Substitutions in a nanobody against a TetR family regulator

The target is a putative TetR family transcriptional regulator from Candidatus Accumulibacter.

Target sequence: MRSGSPFYHFRSKQDLLKTAMIEGLEAGYRRLLATIAEVSDPEQRLRTMIRTHLGNLLESDCHAPMLLYESRSLDARARAEIAAVTDRYQQVWQATLDELAAAGRLRSSAPPLRLFIFGMLNWSSQWYRPDGGLSLDEIADAAAELLLA

Starting nanobody, numbered sequentially along the chain: EVQLVESGGGLVQPGGSLRLSCAASGRLDDFNAVAWFRQAPGQEREFVAGINDVFDRTLYADSVRGRFTNSRDNSKNTLYLQMNSLRAEDTAVYYCAAGRRRPPYRTLKEEDFDYWGQGTLVTVSS

Predicted structure:
């Protein structure tokens, strides 16, 4: 919790947090696009996207949990900028789910499917250990089998 | 609502070049897809080139790949089509289109687009 800081220091902290979050989110979005480049089959694309998402979430360059915790202190303008970046990431996911539904591999791609998927994948941050018994590839494969069953 | 206005059409000799422009009244990067289509007399309108913004992909019809280059200048809200090595079969009215639906990865079809320009005529005389 911030306490008693001068107005000047408070704005500097918010600017730093916002910048770090946007840079990380943009990097994750660009990694997503790069990993699915030329992956035209929507089933294989989904599998690739799951693995990329887990990497963005769980690998060491995504270890800024103190910055994520501080996101609630950001003003509405900063939150809107962050939302714009996350929307682009989510649109790639939604378009892929729409293709799978059109191909009969999902009953529907409508809300809340994407939110359930992110909830499932993001919860892995609570139990995943790098030296545990499951690799990120194994976790991604399991998630894909659940979604495509 | 957005309006799309094409320009740059005209008469050109086979093997020549033209550059088409499509000016938008709103932000082109707010759409999930922007594209060029064309319609020759007596033919159905066909896809030429476009950008799927969801996947950040530029797509070309096989008949124009390697000869046409699609590009966009977001600061001017303008979509461009550079047409090189023009052939008689490229003669058509060229239309700019924009859509808010999420198109699939591989294709852009007429049904993906909500807004259409009035068209600009390109004639390749032979």
């Amino acid at each position: 919790m911030r306490s008693g800081s001068p107005f000047y220091h408070f704005r500097s902290k918010q600017d730093l947090l916002k910048t770090a979050m946007i840079e990380g989110l943009e990097a994750g979005y660009r990694r997503l696009l790069a990993t699915i480049a030329e992956v035209s089959d929507p089933e294989q694309r989904l599998r690739t996207m799951i693995r990329t998402h887990l990497g963005n979430l769980l690998e060491s360059d995504c270890h800024a949990p103190m910055l994520l915790y501080e996101s609630r202190s950001l003003d509405a303008r900063a939150r809107a900028e962050i939302a714009a970046v996350t929307d682009r990431y989510q649109q790639v996911w939604q378009a892929t789910l729409d293709e799978l539904a059109a191909a009969g591999r999902l009953r529907s791609s409508a809300p809340p499917l994407r939110l359930f998927i992110f909830g499932m994948l993001n919860w892995s941050s609570q139990w995943y250990r790098p030296d545990g018994g499951l690799s990120l590839d194994e976790i991604a494969d399991a998630a894909a089998e659940l979604l495509l069953a | 609502e957005v309006q799309l206005v094409e320009s740059g059409g005209g008469l050109v000799q086979p093997g020549g070049s033209l550059r088409l422009s499509c000016a938008a009244s709103g932000r082109l990067d707010d759409f999930n897809a922007v594209a060029w289509f064309r319609q020759a007399p007596g033919q159905e309108r066909e896809f030429v080139a476009g950008i799927n913004d969801v996947f950040d992909r530029t797509l070309y019809a096989d008949s124009v790949r390697g000869r046409f280059t699609n590009s966009r200048d977001n600061s001017k809200n303008t979509l461009y089509l550079q047409m090189n090595s023009l052939r008689a079969e490229d003669t058509a009215v060229y239309y700019c289109a924009a859509g808010r639906r999420r198109p699939p990865y591989r294709t852009l079809k007429e049904e993906d687009f909500d807004y259409w320009g009035q068209g600009t005529l390109v004639t390749v005389s032979s």

All structures and binding outcomes here are computed predictions, not measurements.

1. Q: The binder's CDR2 Arg57 grazes target Glu38. Its CDR3 Tyr105 lies against target Val39, Ser40 and Arg45, hydrogen-bonds to the Glu38 backbone, and bonds through its own backbone to Glu99. How does R57G with Y105L compare with the starting design? A: It comes out far behind in the prediction, with no reliable placement on the target. Leucine lacks a hydrogen-bonding side chain and glycine may loosen CDR2, but either could be responsible.

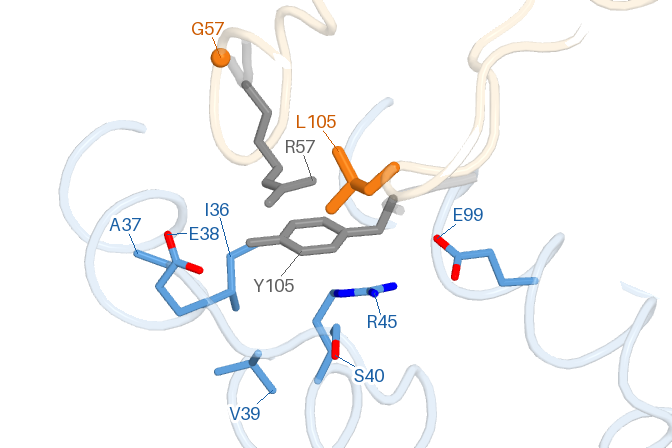
Y105L and R57G laid onto the earlier pose near target Glu38, Arg45 and Glu99, with old side chains gray, new ones orange and target residues blue. Only one of the repeated predictions is pictured each time, with dashes for its possible hydrogen bonds; the text counts only contacts that most of the models share.

2. Q: The binder's CDR2 Phe55 rests on target Ile36, Val92 and Ala95. Its CDR3 Arg102 hydrogen-bonds to target Gln91, lies along Gln94 and Ala95, and forms a salt bridge with Asp98. What follows from F55Y with R102K? A: Predicted binding is much weaker, and the pose is uncertain. Tyrosine may push a hydroxyl into a nonpolar patch, while lysine keeps the charge but offers fewer hydrogen-bond donors. Their effects cannot be separated.

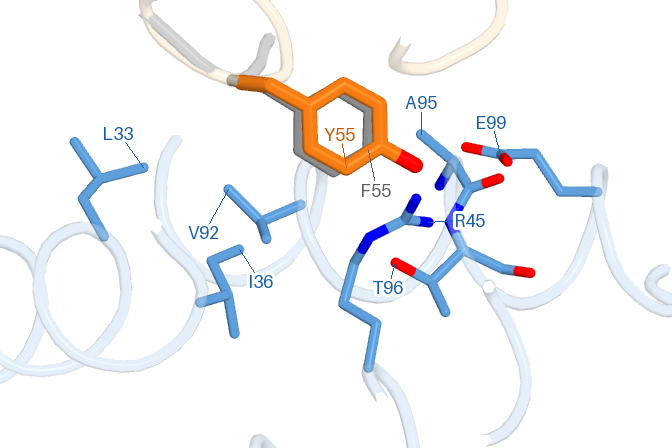
F55Y laid onto the earlier pose beside target Ile36, Val92 and Ala95.

3. Q: What does R102S alone do, replacing the binder arginine that spans target Gln91 to Asp98? A: The variant ranks far worse, and no dependable complex emerges. Serine is short and uncharged, so it probably cannot replace the salt bridge or the packing along the helix.

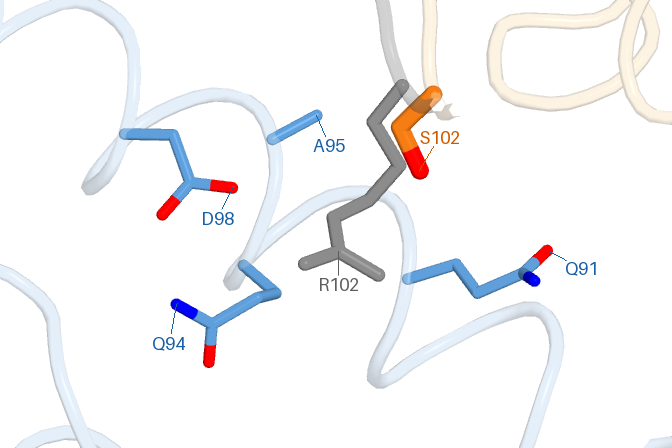
R102S with target Gln91, Gln94, Ala95 and Asp98.

4. Q: Binder Tyr105 sits against the target's Glu38 to Ser40 loop and Arg45. How does Y105Q fare? A: The calculation strongly disfavors it and leaves its position unresolved. Perhaps this version of the interface depends on the ring's packing, though there are no contacts to confirm that.

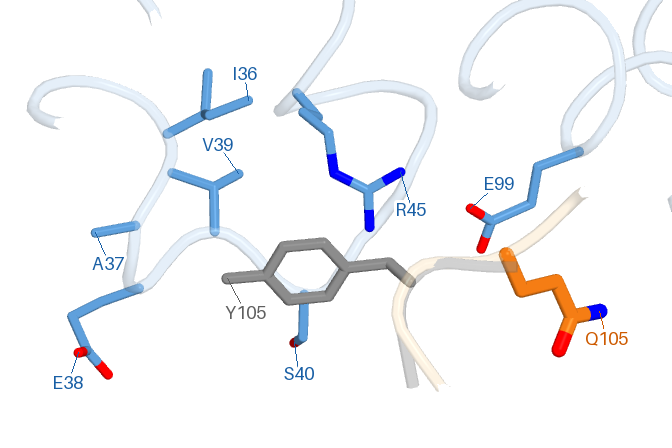
Y105Q with target Glu38, Val39, Ser40 and Arg45.

5. Q: In the binder's CDR3, Pro104 leans on target Glu99, while Glu110 has no lasting target contact. What is the effect of P104S with E110P? A: The pair ranks worse, without a trustworthy pose. Removing one proline and adding another could reshape the loop, but neither change is isolated.

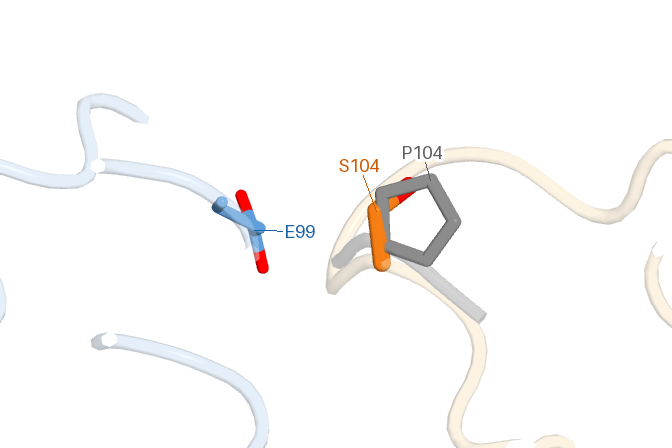
P104S beside target Glu99.

6. Q: Binder Phe55 covers target Ile36, Val92 and Ala95, and binder Pro104 meets target Glu99. Where does F55N with P104H land? A: It lands far behind in the prediction, with no convincing placement. Asparagine seems a poor match for a nonpolar patch, and histidine lacks proline's backbone constraint. Either or both may matter.

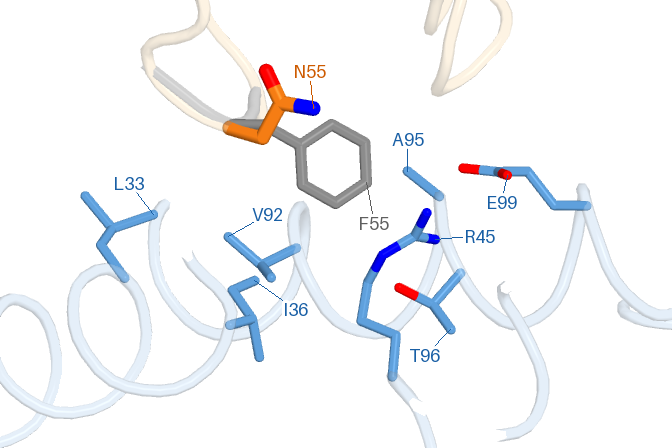
F55N laid onto the earlier pose near target Ile36, Val92 and Ala95.

7. Q: Binder Phe55 touches the target's Ile36 patch, and binder Tyr105 its Glu38 to Ser40 loop. What happens with F55Y and Y105V together? A: Predicted binding is far weaker, and the docking is unclear. Valine offers little reach and no side-chain hydrogen bond, though the new hydroxyl at position 55 could also be at fault.

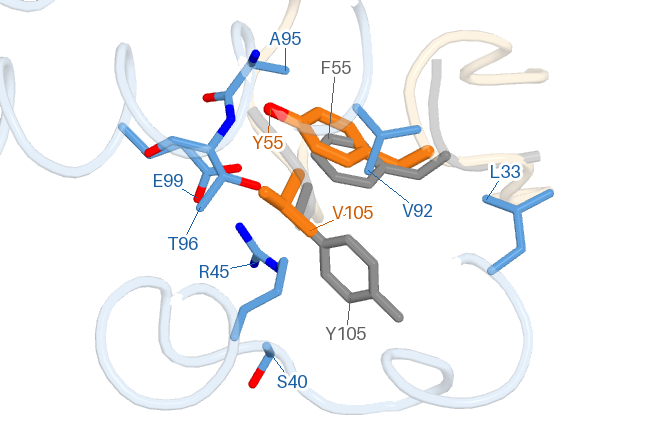
Y105V and F55Y laid onto the earlier pose near target Ser40, Arg45, Val92 and Ala95.

8. Q: Binder Arg57 brushes target Glu38, whose backbone bonds to binder Tyr105. How does R57Y with Y105T compare? A: It ranks far worse and yields no credible pose, so the starting design remains the incumbent. Threonine is polar but may be too short, and losing the positive charge near Glu38 may also count.

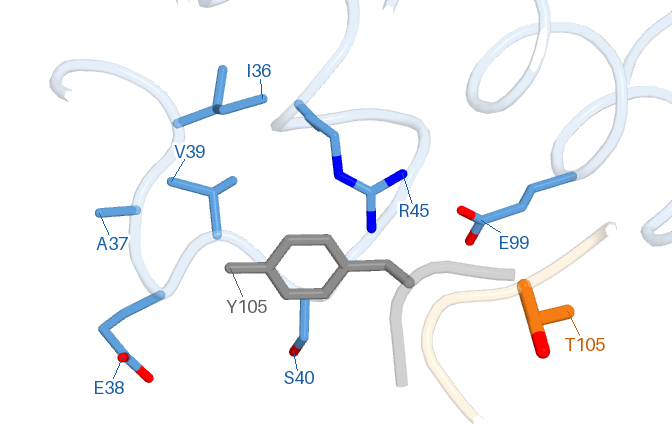
Y105T laid onto the earlier pose near target Glu38, Ser40 and Arg45.

9. Q: In the binder's CDR2, Asp53 has no lasting target contact, and Val54 rests on target Gln91. What do D53L and V54I do? A: The variant comes out far ahead in the prediction and becomes the incumbent, carrying both substitutions forward. Leu53 grazes target Tyr29. Ile54 hydrogen-bonds through its backbone to Tyr29 and packs against Gln91, Val92 and Ala95, while binder Arg57 gains a salt bridge with target Glu38. The added nonpolar bulk probably seats CDR2 more snugly on the helices, though the credit belongs to the pair.

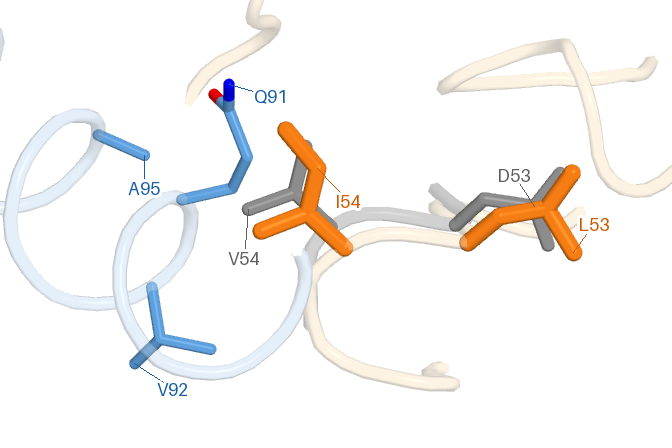
V54I and D53L with target Gln91, Val92 and Ala95.

10. Q: The incumbent's Pro104 still leans on target Glu99. What does P104N alone do? A: It is strongly disfavored by the calculation. Asn104 makes no lasting contact. Binder Asn32 gains a hydrogen bond to target Gln91, but binder Arg57 loses its salt bridge with Glu38, and binder Tyr105 its backbone bond to Glu99. Proline probably holds the neighboring backbone in position for that bond.

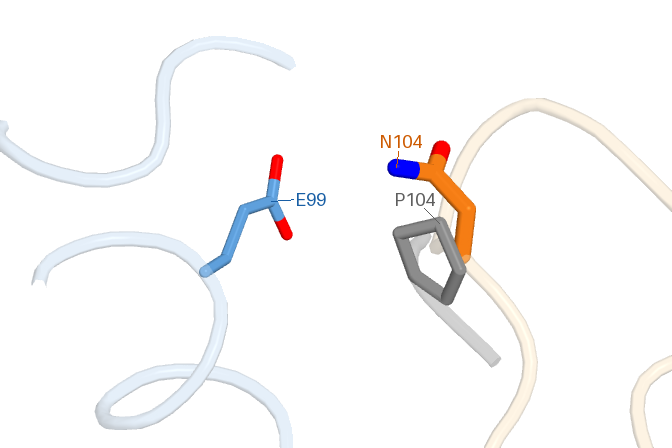
P104N beside target Glu99.

11. Q: The incumbent's Tyr105 packs against target Ser40 and Arg45, hydrogen-bonds to the Glu38 backbone, and bonds through its own backbone to Glu99. How does Y105Q fare in this background? A: It ranks better and is carried forward in the new incumbent. Gln105 keeps the Glu99 bond and the Arg45 packing, and hydrogen-bonds to Arg45 and the Ile36 backbone, as suits an amide that both donates and accepts. Binder Arg57 and Arg106 now bond to the target's Ala37 backbone, although Arg57 loses its salt bridge and Arg106 sits near the like-charged Arg45. The same substitution ranked far worse in variant 4, so its benefit appears to depend on the altered CDR2.

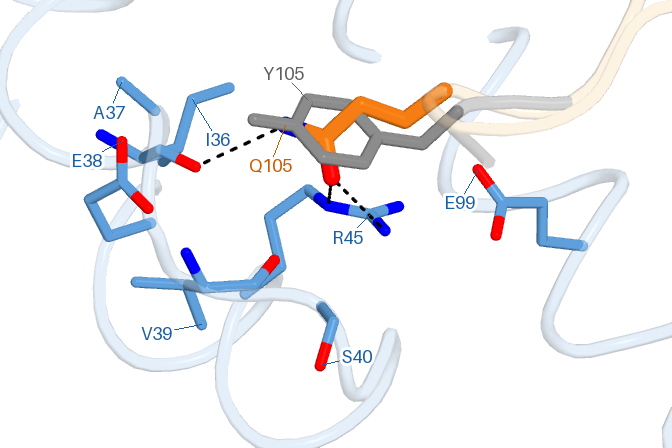
Y105Q with target Ile36, Ala37, Arg45 and Glu99.

12. Q: Binder Phe55 still sits on target Ile36, Val92 and Ala95. What is the result of F55W? A: Predicted binding is much weaker, and the binder finds no well-defined position. Tryptophan is also aromatic, but its double ring may be too large for this space.

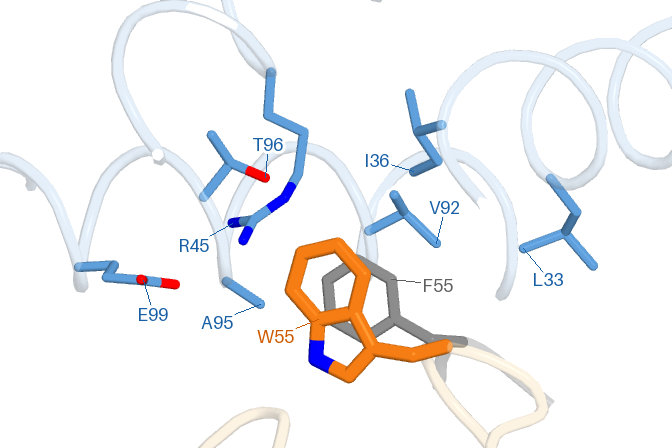
F55W with target Ile36, Val92 and Ala95.

13. Q: The binder's Gln105 side chain hydrogen-bonds to target Arg45 and the Ile36 backbone. What does Q105N do? A: It falls far behind in the prediction. Asn105 keeps the Arg45 packing and the backbone bond to Glu99 but loses both side-chain bonds. Binder Arg102 also loses its bond to target Gln91, and binder Arg106 is no longer close to target Arg45. One carbon shorter, the side chain apparently cannot bring its amide within reach.

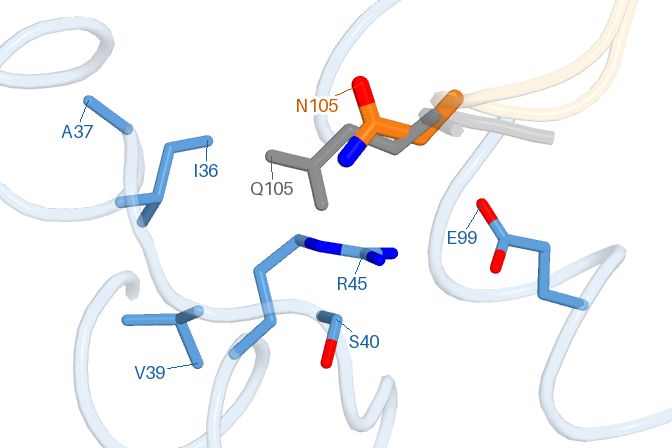
Q105N with target Ile36, Arg45 and Glu99.

14. Q: Binder Arg102 engages target Gln91, Gln94, Ala95 and Asp98, and binder Pro104 touches target Glu99. How does R102K with P104S compare? A: The pair ranks far worse. Lys102 retains only the Asp98 salt bridge, and Ser104 has no lasting contact. Binder Gln105 loses its backbone bond to target Glu99, echoing P104N, and binder Arg106 is no longer near target Arg45. Charge alone may not replace arginine, but the missing proline could explain the result too.

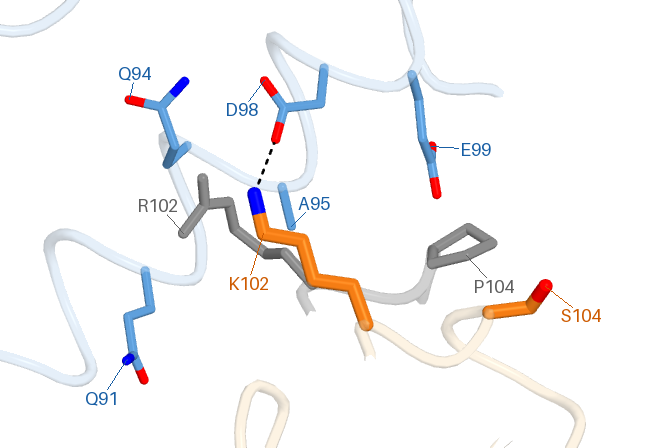
R102K and P104S with target Gln91, Asp98 and Glu99.

15. Q: Binder Leu53 grazes target Tyr29, and binder Arg102 runs from target Gln91 to Asp98. What follows from L53M with R102Y? A: The calculation disfavors it. Met53 brushes target Arg88 instead, Tyr102 packs against target Arg45 and Ala95, and binder Arg106 loses its proximity to Arg45. The ring's packing probably does not make up for the lost Gln91 bond and Asp98 salt bridge, although methionine's share is unknown.

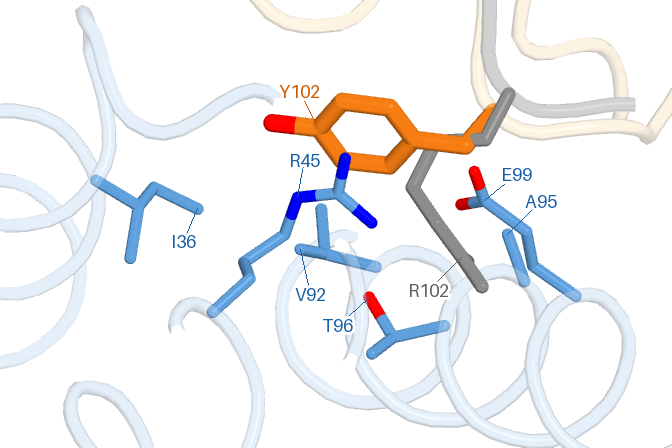
R102Y, with the old binder laid onto the new pose, near target Arg45, Ala95 and Glu99.

16. Q: What happens when F55S replaces the binder ring lying on target Ile36, Val92 and Ala95? A: Predicted binding is far weaker, with no reliable pose. Small, polar serine would leave the patch largely uncovered. Together with F55W, this suggests that the site needs nonpolar bulk of a particular size.

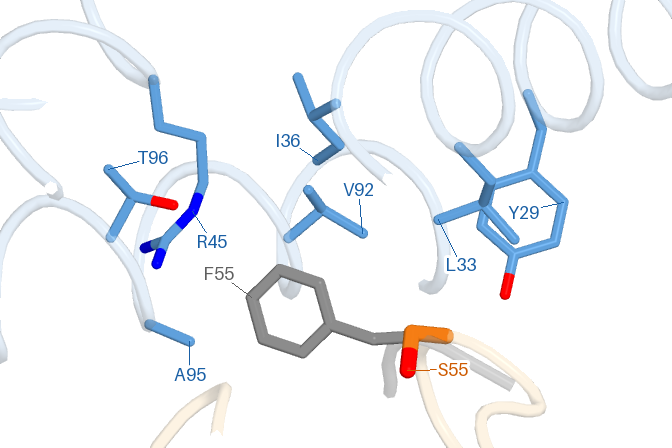
F55S laid onto the earlier pose near target Ile36, Val92 and Ala95.

17. Q: The binder's CDR2 Asp56 lightly touches target Tyr29 and Leu33, while binder Arg102 pairs with target Asp98. How does D56Y with R102Y fare? A: It comes out far behind in the prediction, and its placement is uncertain. The drop exceeds that of variant 15, which shares R102Y. Tyr56 may crowd the interface, but the two variants also differ at position 53.

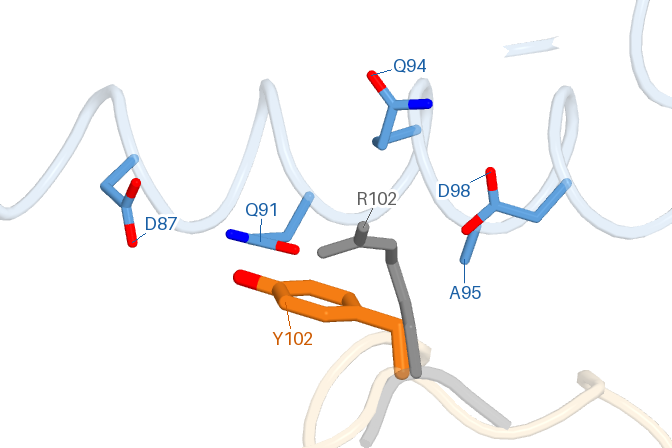
R102Y laid onto the earlier pose near target Gln91, Gln94, Ala95 and Asp98.

18. Q: Binder Arg102 bonds to target Gln91 and Asp98, and binder Gln105 to target Ile36, Arg45 and Glu99. What do R102N and Q105R do? A: The variant ranks far worse and gives no dependable complex. Asparagine cannot form the salt bridge, and arginine at 105 would bring positive charge toward target Arg45. Either could account for the loss.

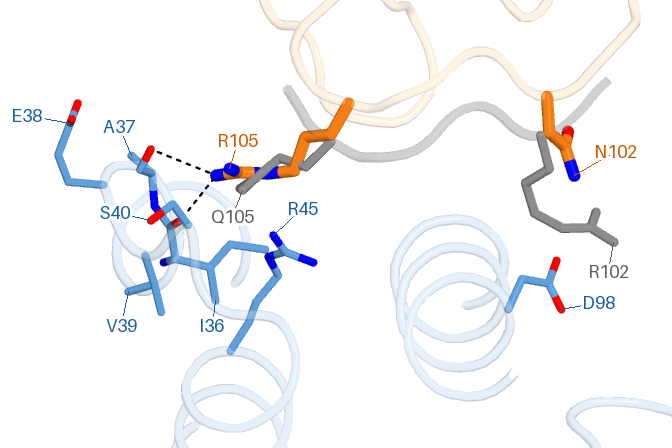
Q105R and R102N with target Ile36, Arg45 and Asp98.

The best design overall is variant 11, carrying D53L, V54I and Y105Q. It ranks far better than the start, and its interface is predicted with confidence.

Final sequence: EVQLVESGGGLVQPGGSLRLSCAASGRLDDFNAVAWFRQAPGQEREFVAGINLIFDRTLYADSVRGRFTNSRDNSKNTLYLQMNSLRAEDTAVYYCAAGRRRPPQRTLKEEDFDYWGQGTLVTVSS

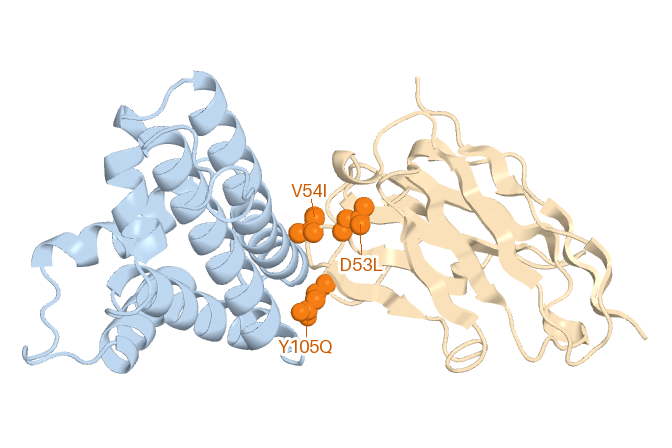
The final complex, with the target pale blue, the binder pale orange and the side chains that differ from the start as orange spheres.

In CDR2, the predictions favor nonpolar cover for the target's helices. Phe55 fits over Ile36, Val92 and Ala95, whereas both a larger ring and a small polar residue are disfavored. Leu53 and Ile54 are favored as a pair, with Ile54 packing against target Gln91 and Val92 and bonding through its backbone to Tyr29. Binder Arg57 bonds to the target's Ala37 backbone, though it is never varied alone.

In CDR3, the predictions favor arginine at 102, long enough to link target Gln91 and Asp98, and proline at 104, which appears to support the backbone bond from position 105 to target Glu99. With Leu53 and Ile54 present, they favor glutamine at 105 for reaching target Ile36 and Arg45. Binder Arg106, never varied, adds contacts with target Ala37 and Ser40. The calculations argue against replacing Phe55, Arg102 or Pro104, against shortening Gln105, and against assuming that a substitution behaves the same way in every background.